Scientist: The target is the microcin J25-processing protein McjB C-terminal domain-containing protein from Frankiaceae.

Target sequence: MVAVPVVAVARGLTRLPPRRLRRVMEMLAAGTRPAGYGQTLAAMEAVTAVSRTCRGQAGCLPRAVATALFCRVSGRWPTWRTGVRVAGSFAAHAWVEADGLTVGESFPPDAFRPVITVRSRPRGRVRSR

Starting nanobody, numbered sequentially: EVQLVESGGGVVQPGGSLRLSCAASGFTFDDYLMSWVRQAPGKGPEWVSSILSDDDDALYADSVKGRFTISRDNSKNTLYLQMNSLRPEDTALYYCARDDYFNFGFSLEVSSQGTLVTVSS

Folding the sequences together gives this model.
């Protein structure tokens, strides 16, 4: 089952500090095409099916990383983001987007301001951020 | 052990300026997103600003945009908040925070104390 090794790799990656995790995710997004909403949702369901850690709000980072990695296996990449809540109590969150929509999250679209964004990068482009 | 120590708070008149500092130790400062969070009396924490690597990655709450500037000096393991055009509603206890989203999507690797900013005439 592809989801099990993907979750294992994602759990290892989530131990990295944010700057290094951003660099790794940027490298993984290189040479990919965007993942569609349905594919990304199926990937998220697959990783949450095999990992209790990826379920719930406390697992947002490993879930988002694992979902992106799952899509990467087939050469696809959802937009991967981390951000901060700008209204109400302070919170940080990690999530994925596809087709301009957040995937598998219950928060409204404007709940978080993105701080890190890693989009798919087709061959022949270089990200400078 | 992670330590964050804020300084630079004080009492200032409306329209004044202060520069807050946050000295960091116990971790590789360069690798982490750093944030300022404030808490006014009787209110919950409010995100103020975050910076990942340099000024191009800086973000601000709408209430402080154009007045506050976040910066960091990685050679000194220090985070800064330059606060200009201060208003009475900026009165709060200011904390720096290391964004460690491993902690349930909410990073409070913060100092135990913060630094108090009081804006009053």
């Amino acid at each position: 089952m592809v989801a099990v090794p993907v979750v294992a790799v994602a759990r290892g990656l989530t131990r990295l500090p944010p700057r290094r995790l951003r660099r790794v995710m940027e490298m993984l997004a290189a040479g990919t095409r965007p993942a569609g909403y349905g594919q990304t949702l199926a990937a998220m369901e697959a990783v949450t099916a095999v990992s209790r850690t990826c379920r719930g709000q406390a697992g947002c980072l490993p879930r988002a990383v694992a979902t992106a990695l799952f899509c990467r296996v087939s050469g696809r990449w959802p937009t991967w983001r981390t951000g901060v809540r700008v209204a109400g109590s302070f919170a940080a969150h990690a999530w994925v987007e596809a087709d301009g929509l957040t995937v598998g999250e219950s928060f409204p679209p404007d709940a978080f301001r993105p701080v890190i964004t890693v989009r798919s990068r087709p061959r022949g482009r270089v990200r400078s951020r | 052990e992670v330590q964050l120590v804020e300084s630079g708070g004080g009492v200032v008149q409306p329209g004044g300026s202060l520069r807050l500092s946050c000295a960091a130790s116990g971790f590789t400062f360069d690798d982490y997103l750093m944030s300022w969070v404030r808490q006014a009396p009787g209110k919950g924490p409010e995100w103020v600003s975050s910076i990942l690597s340099d000024d191009d990655d800086a973000l601000y709450a709408d209430s402080v945009k154009g007045r506050f500037t976040i910066s960091r000096d990685n050679s000194k393991n220090t985070l800064y908040l330059q606060m200009n055009s201060l208003r009475p509603e900026d009165t709060a206890l200011y904390y720096c925070a290391r964004d460690d989203y491993f902690n349930f999507g909410f990073s409070l690797e913060v100092s135990s104390q913060g630094t108090l900013v009081t804006v009053s005439s």

All structures and binding outcomes here are predicted from modelled interfaces, not measured.

The binder's Phe102 rests against target Thr14, Arg15 and Leu61. Is predicted binding preserved, improved or reduced following F102P?

Colleague: Preserved. Proline keeps only the Leu61 contact, suggesting the aromatic ring is dispensable. The parent sequence changes only for an improvement, so it stays.

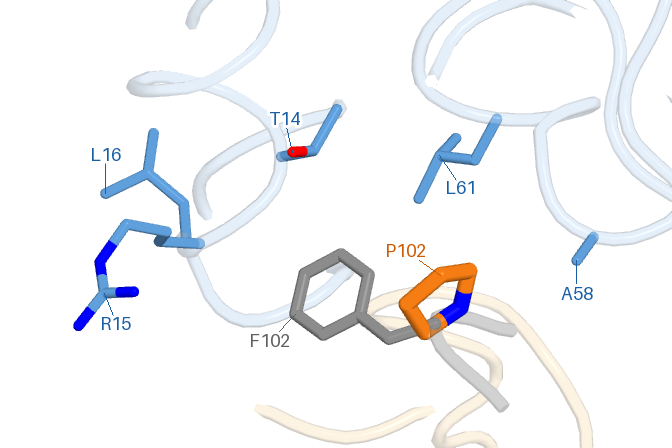
F102P near target Thr14, Arg15 and Leu61, with the old side chain gray, the new one orange and target residues blue. These views use one predicted model apiece and draw its polar contacts as dashes; a bond that most other predictions lack is treated as absent in the text.

Scientist: Binder Phe104 contacts target Ala58. Does F104G make a better or worse predicted binder?

Colleague: Neither; it stays comparable. Glycine only grazes target Ala58, Gly59 and Pro62, while binder Phe106 gains contact with target Ala92, perhaps compensating.

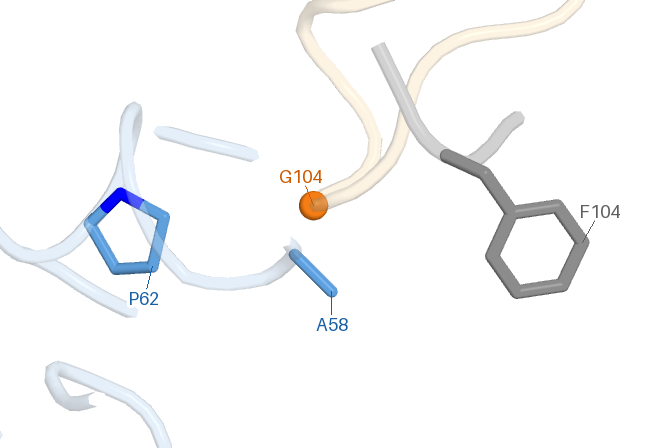
F104G near target Ala58 and Pro62, with the parent laid onto the new pose.

Scientist: Suppose Y32V, L33K, D99S and F102M were present. Tyr32 contacts target Pro17 and Pro18, Leu33 meets Val115, Asp99 grazes Pro18, Val84 and Ala92, and Phe102 sits as before. Would predicted binding be poorer?

Colleague: Yes, poorer, with no reliable pose. Shrinking Tyr32 or putting a charge beside hydrophobic Val115 could be responsible, but neither edit is isolated.

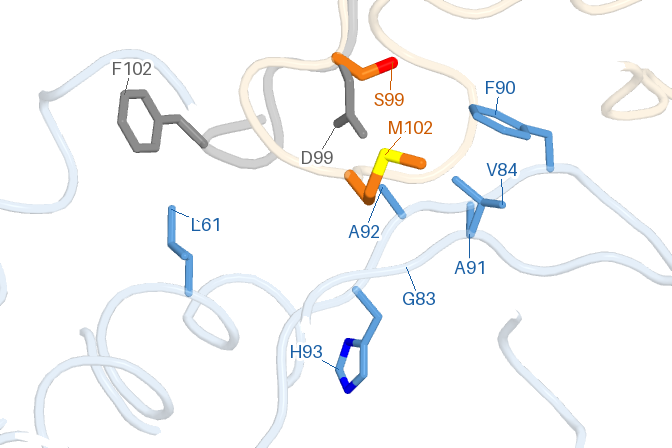
F102M and D99S laid onto the parent's pose, near target Leu61, Val84 and Ala92.

Scientist: Suppose someone swapped in D99N alone at that lightly touching aspartate. Would that be a predicted upgrade?

Colleague: No, more of a wash. Asparagine just brushes target Pro18, so the charge seems unnecessary.

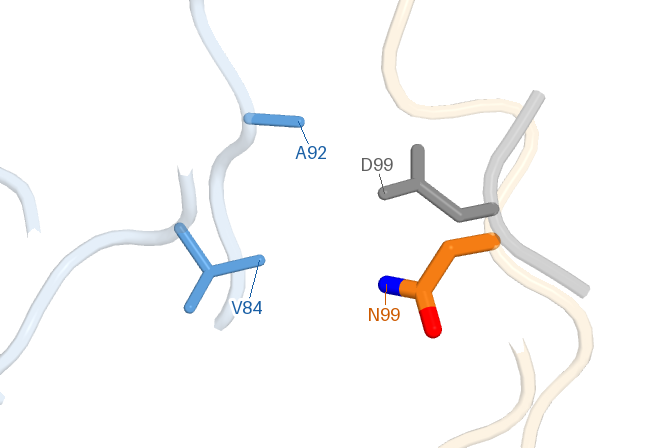
D99N near target Val84 and Ala92.

Scientist: Binder Phe106 lies against target Ala91. How does predicted binding fare following F106P?

Colleague: It is preserved. Proline makes no lasting contact and binder Phe102 loses target Thr14, but binder Asp30 gains a backbone hydrogen bond with target Arg19, possibly offsetting the losses.

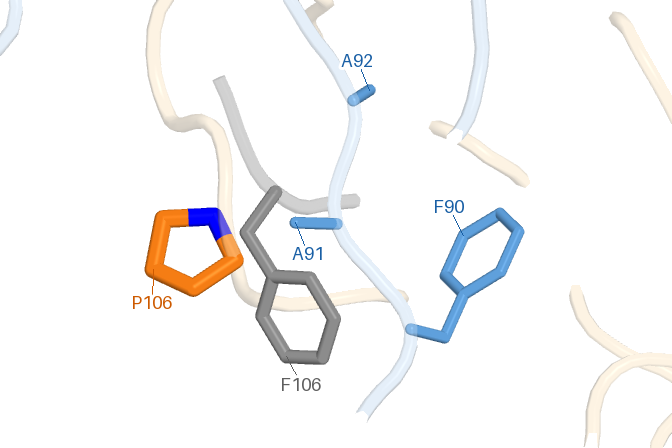
F106P near target Phe90, Ala91 and Ala92.

Scientist: F102G removes the side chain touching target Thr14, Arg15 and Leu61. Is the design better or worse?

Colleague: Neither; predicted binding stays comparable. Glycine merely skims target Cys60, again suggesting the ring adds little.

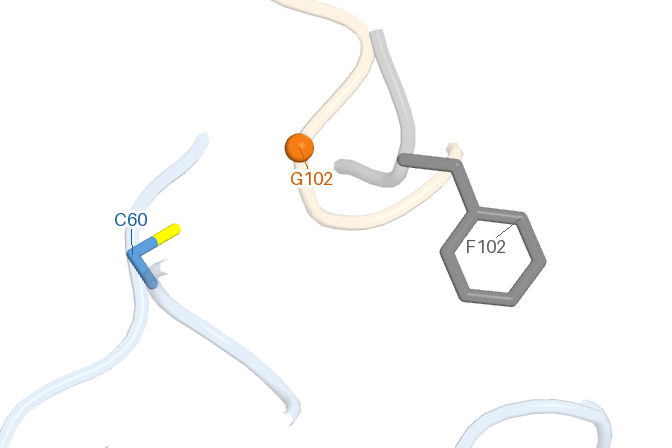
F102G near target Cys60, with the parent laid onto the new pose.

Scientist: Consider L52D, F102I, N103K and F106S. Besides the two rings already described, these replace Leu52, against target Arg22 and Ile116, and Asn103, which has no steady partner. Would predicted binding suffer?

Colleague: Yes, it is poorer. No dependable pose emerges, so contacts cannot say which edit matters.

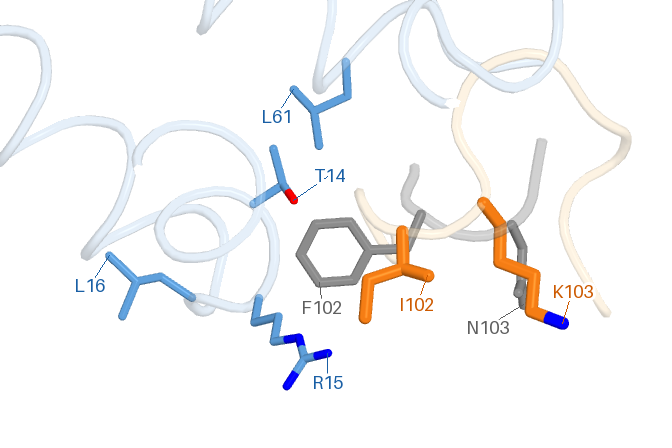
F102I and N103K with target Thr14, Arg15 and Leu61.

Scientist: Binder Asp31 contacts target Pro17, forms a salt bridge with Arg20 and shares a backbone hydrogen bond with Arg19. Binder Tyr101 meets target Pro18, Leu21, Leu61 and Thr82. Would D31G and Y101F, with Y32I and L33T at the proline and Val115 contacts, be an upgrade?

Colleague: No, a predicted downgrade, without a trustworthy pose. Disturbing several contacts together, including a salt bridge, may cost too much.

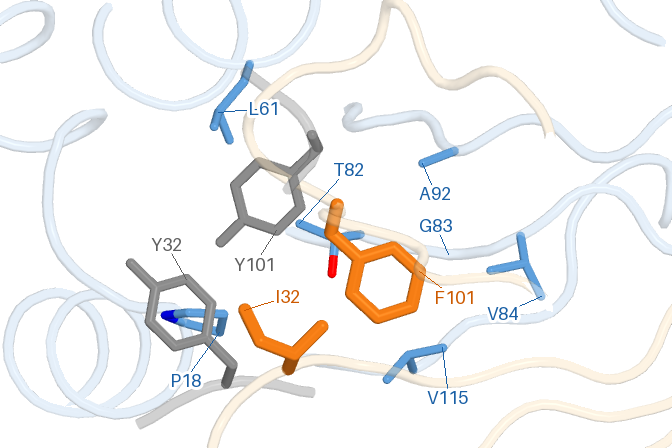
Y101F and Y32I with target Pro18, Leu61 and Thr82.

Scientist: Take L52D, F104W, G105A and F106Y. Leu52 meets target Arg22 and Ile116, Phe104 meets Ala58, and Phe106 meets Ala91, which Gly105 grazes. Is predicted binding preserved, improved or reduced?

Colleague: Reduced. The binder's placement is uncertain; three enlarged loop residues might crowd the interface.

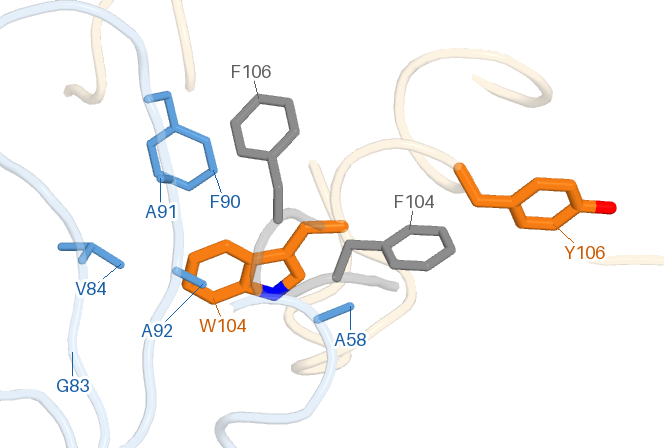
F104W and F106Y laid onto the parent's pose, near target Ala58, Phe90 and Ala91.

Scientist: D31G, L33M, F104H and F106V alter the partners of target Arg20, Val115, Ala58 and Ala91, respectively. A better or a worse binder?

Colleague: A worse predicted binder, with no convincing pose to explain it. Every design editing Asp31 or Leu33 so far fares worse, though always alongside other edits.

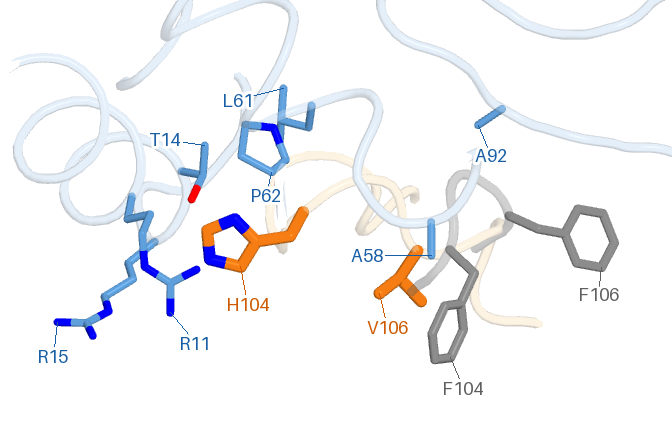
F104H and F106V laid onto the parent's pose, near target Ala58, Leu61 and Ala92.

Scientist: Suppose D30E and S53D accompanied the ring removals F102P and F104G. Asp30 grazes target Arg19, and Ser53 has no stable contact. Would predicted binding be poorer?

Colleague: No, better, and this becomes the parent sequence. Asp53 forms salt bridges with target Arg19 and Arg22. Glu30 only brushes target Arg19, as Pro102 does Thr14 and Leu61, and Gly104 does Ala58. Charge pairing with that basic helix is a plausible reason, although S53D is not isolated.

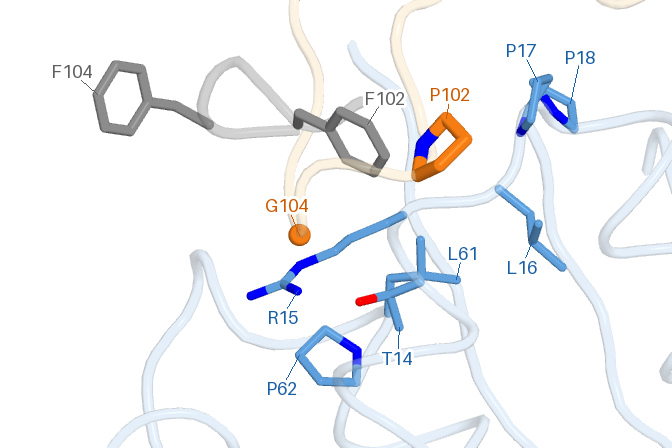
F102P and F104G near target Thr14, Leu61 and Pro62, with the earlier binder laid onto the new pose.

Scientist: In this parent, Asp57 forms a salt bridge with target Arg22, Phe106 contacts target Phe90, Ala91 and Ala92, and Leu108 also meets Phe90. Would D57T, F106S and L108K be an upgrade?

Colleague: Yes, a large predicted upgrade, and all three carry forward. None of the new residues holds a steady contact. Instead, binder Pro45 settles against target Gly88 and Ser89, with a backbone hydrogen bond to Gly88. Removing hydrophobic bulk may let that target loop approach the nanobody framework, but no single edit can take the credit.

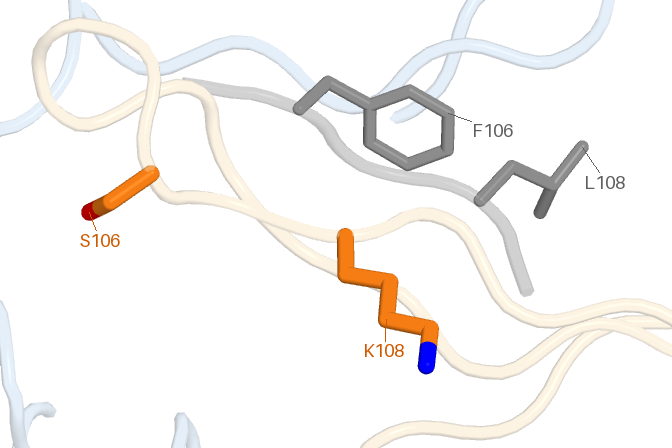
F106S and L108K, with the earlier binder laid onto the new pose and no target residue close enough to draw.

Scientist: Binder Asn103 now shares a backbone hydrogen bond with target Ala58. Is predicted binding preserved, improved or reduced following N103D?

Colleague: Preserved, so the parent sequence stays. Aspartate loses that bond and lightly touches target Thr14, Thr53, Ala58, Leu61 and Pro62, suggesting the bond is not essential.

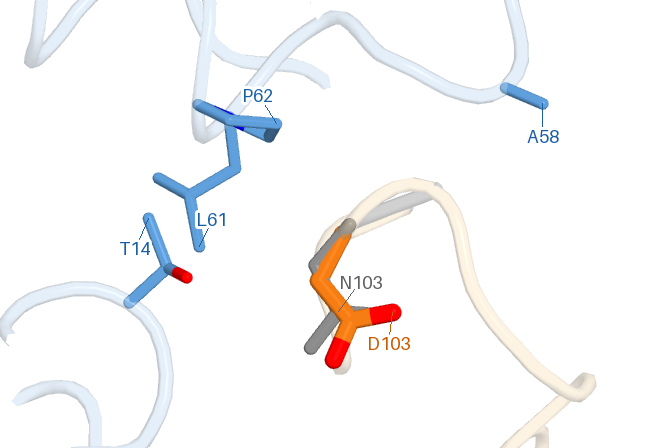
N103D near target Thr14, Ala58, Leu61 and Pro62.

Scientist: Binder Leu52 now lies against target Arg19, Arg22 and Ile116. Does L52D alone make a better or worse binder?

Colleague: A better predicted binder, and the new parent sequence. Asp52 forms a salt bridge with Arg22. Binder Asp53 trades its Arg19 salt bridge for packing, and Asp31 stops packing against target Arg20. An acid probably suits these arginines better than leucine. The two poorer designs containing L52D may reflect their other edits or their different parent.

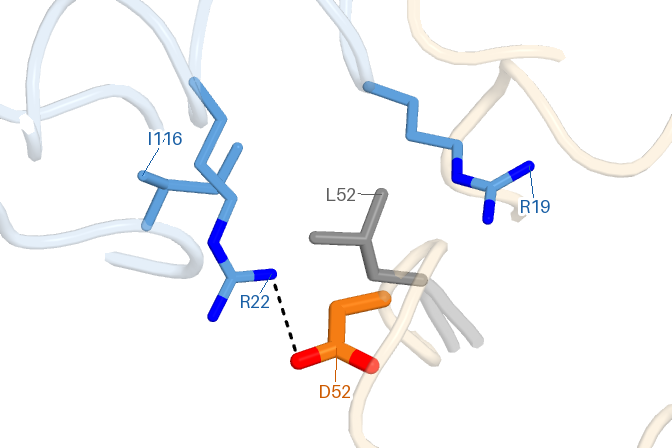
L52D near target Arg19, Arg22 and Ile116.

Scientist: Binder Tyr101 contacts target Pro18, Leu61, Thr82, Ala92 and His93, hydrogen bonding to Thr82. With Y101I, would predicted binding be poorer?

Colleague: No, about as good as before, and the edit is not kept. Isoleucine loses Pro18 and the hydrogen bond, retains the other packing and adds target Ala94. Hydrophobic filling seems sufficient.

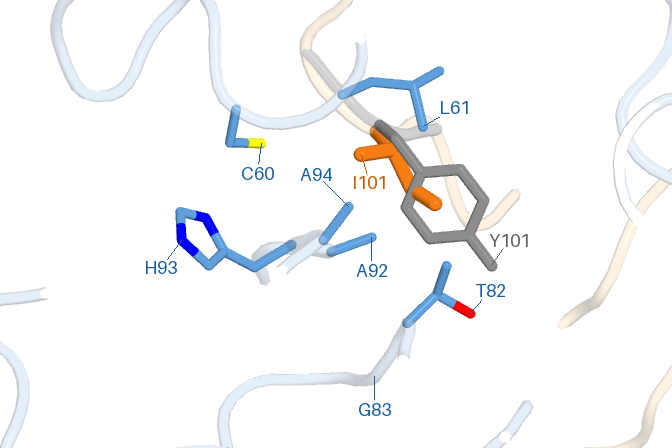
Y101I near target Leu61, Thr82, Ala92, His93 and Ala94.

Scientist: Which design is best overall?

Colleague: The one carrying D30E, L52D, S53D, D57T, F102P, F104G, F106S and L108K. Its interface is confidently modelled, and its predicted binding is far better than the starting nanobody's.

Final sequence: EVQLVESGGGVVQPGGSLRLSCAASGFTFEDYLMSWVRQAPGKGPEWVSSIDDDDDTALYADSVKGRFTISRDNSKNTLYLQMNSLRPEDTALYYCARDDYPNGGSSKEVSSQGTLVTVSS

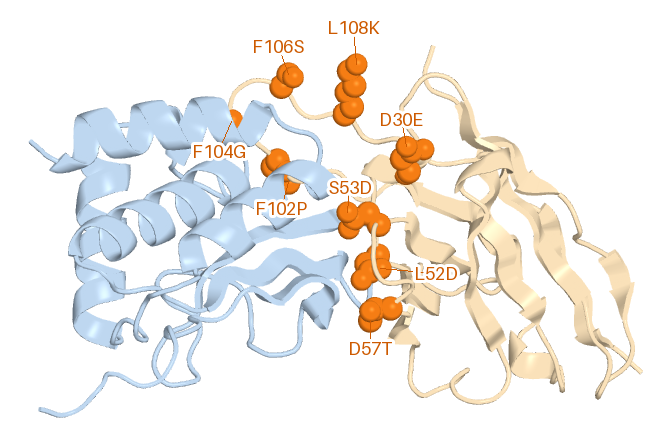
The final complex, with the target pale blue, the binder pale orange and side chains that differ from the start as orange spheres.

Scientist: What does this target want from a binder?

Colleague: The predictions favor acids facing target Arg19 and Arg22, supplied here by binder positions 30, 31, 52, 53 and 54. Hydrophobic or aromatic binder residues cover much of the rest: Tyr32 on target Pro17 and Pro18, Leu33 and Leu59 on Val115, Trp47 on Val84 and Val86, and Val37 on Phe90. Position 101 accepts tyrosine or isoleucine.

They also favor close backbone approach, with binder Pro45 and Trp47 hydrogen bonding to target Gly88 and Val86, and binder Pro102 and Gly104 to target Leu61 and Ala58. Aromatic rings at 102 and 104 appear unnecessary, and polar residues at 106 and 108 accompany the largest gain. Avoid enlarging binder positions 104 to 106 together or changing several of 31 to 33 at once, though both cautions rest on combined edits.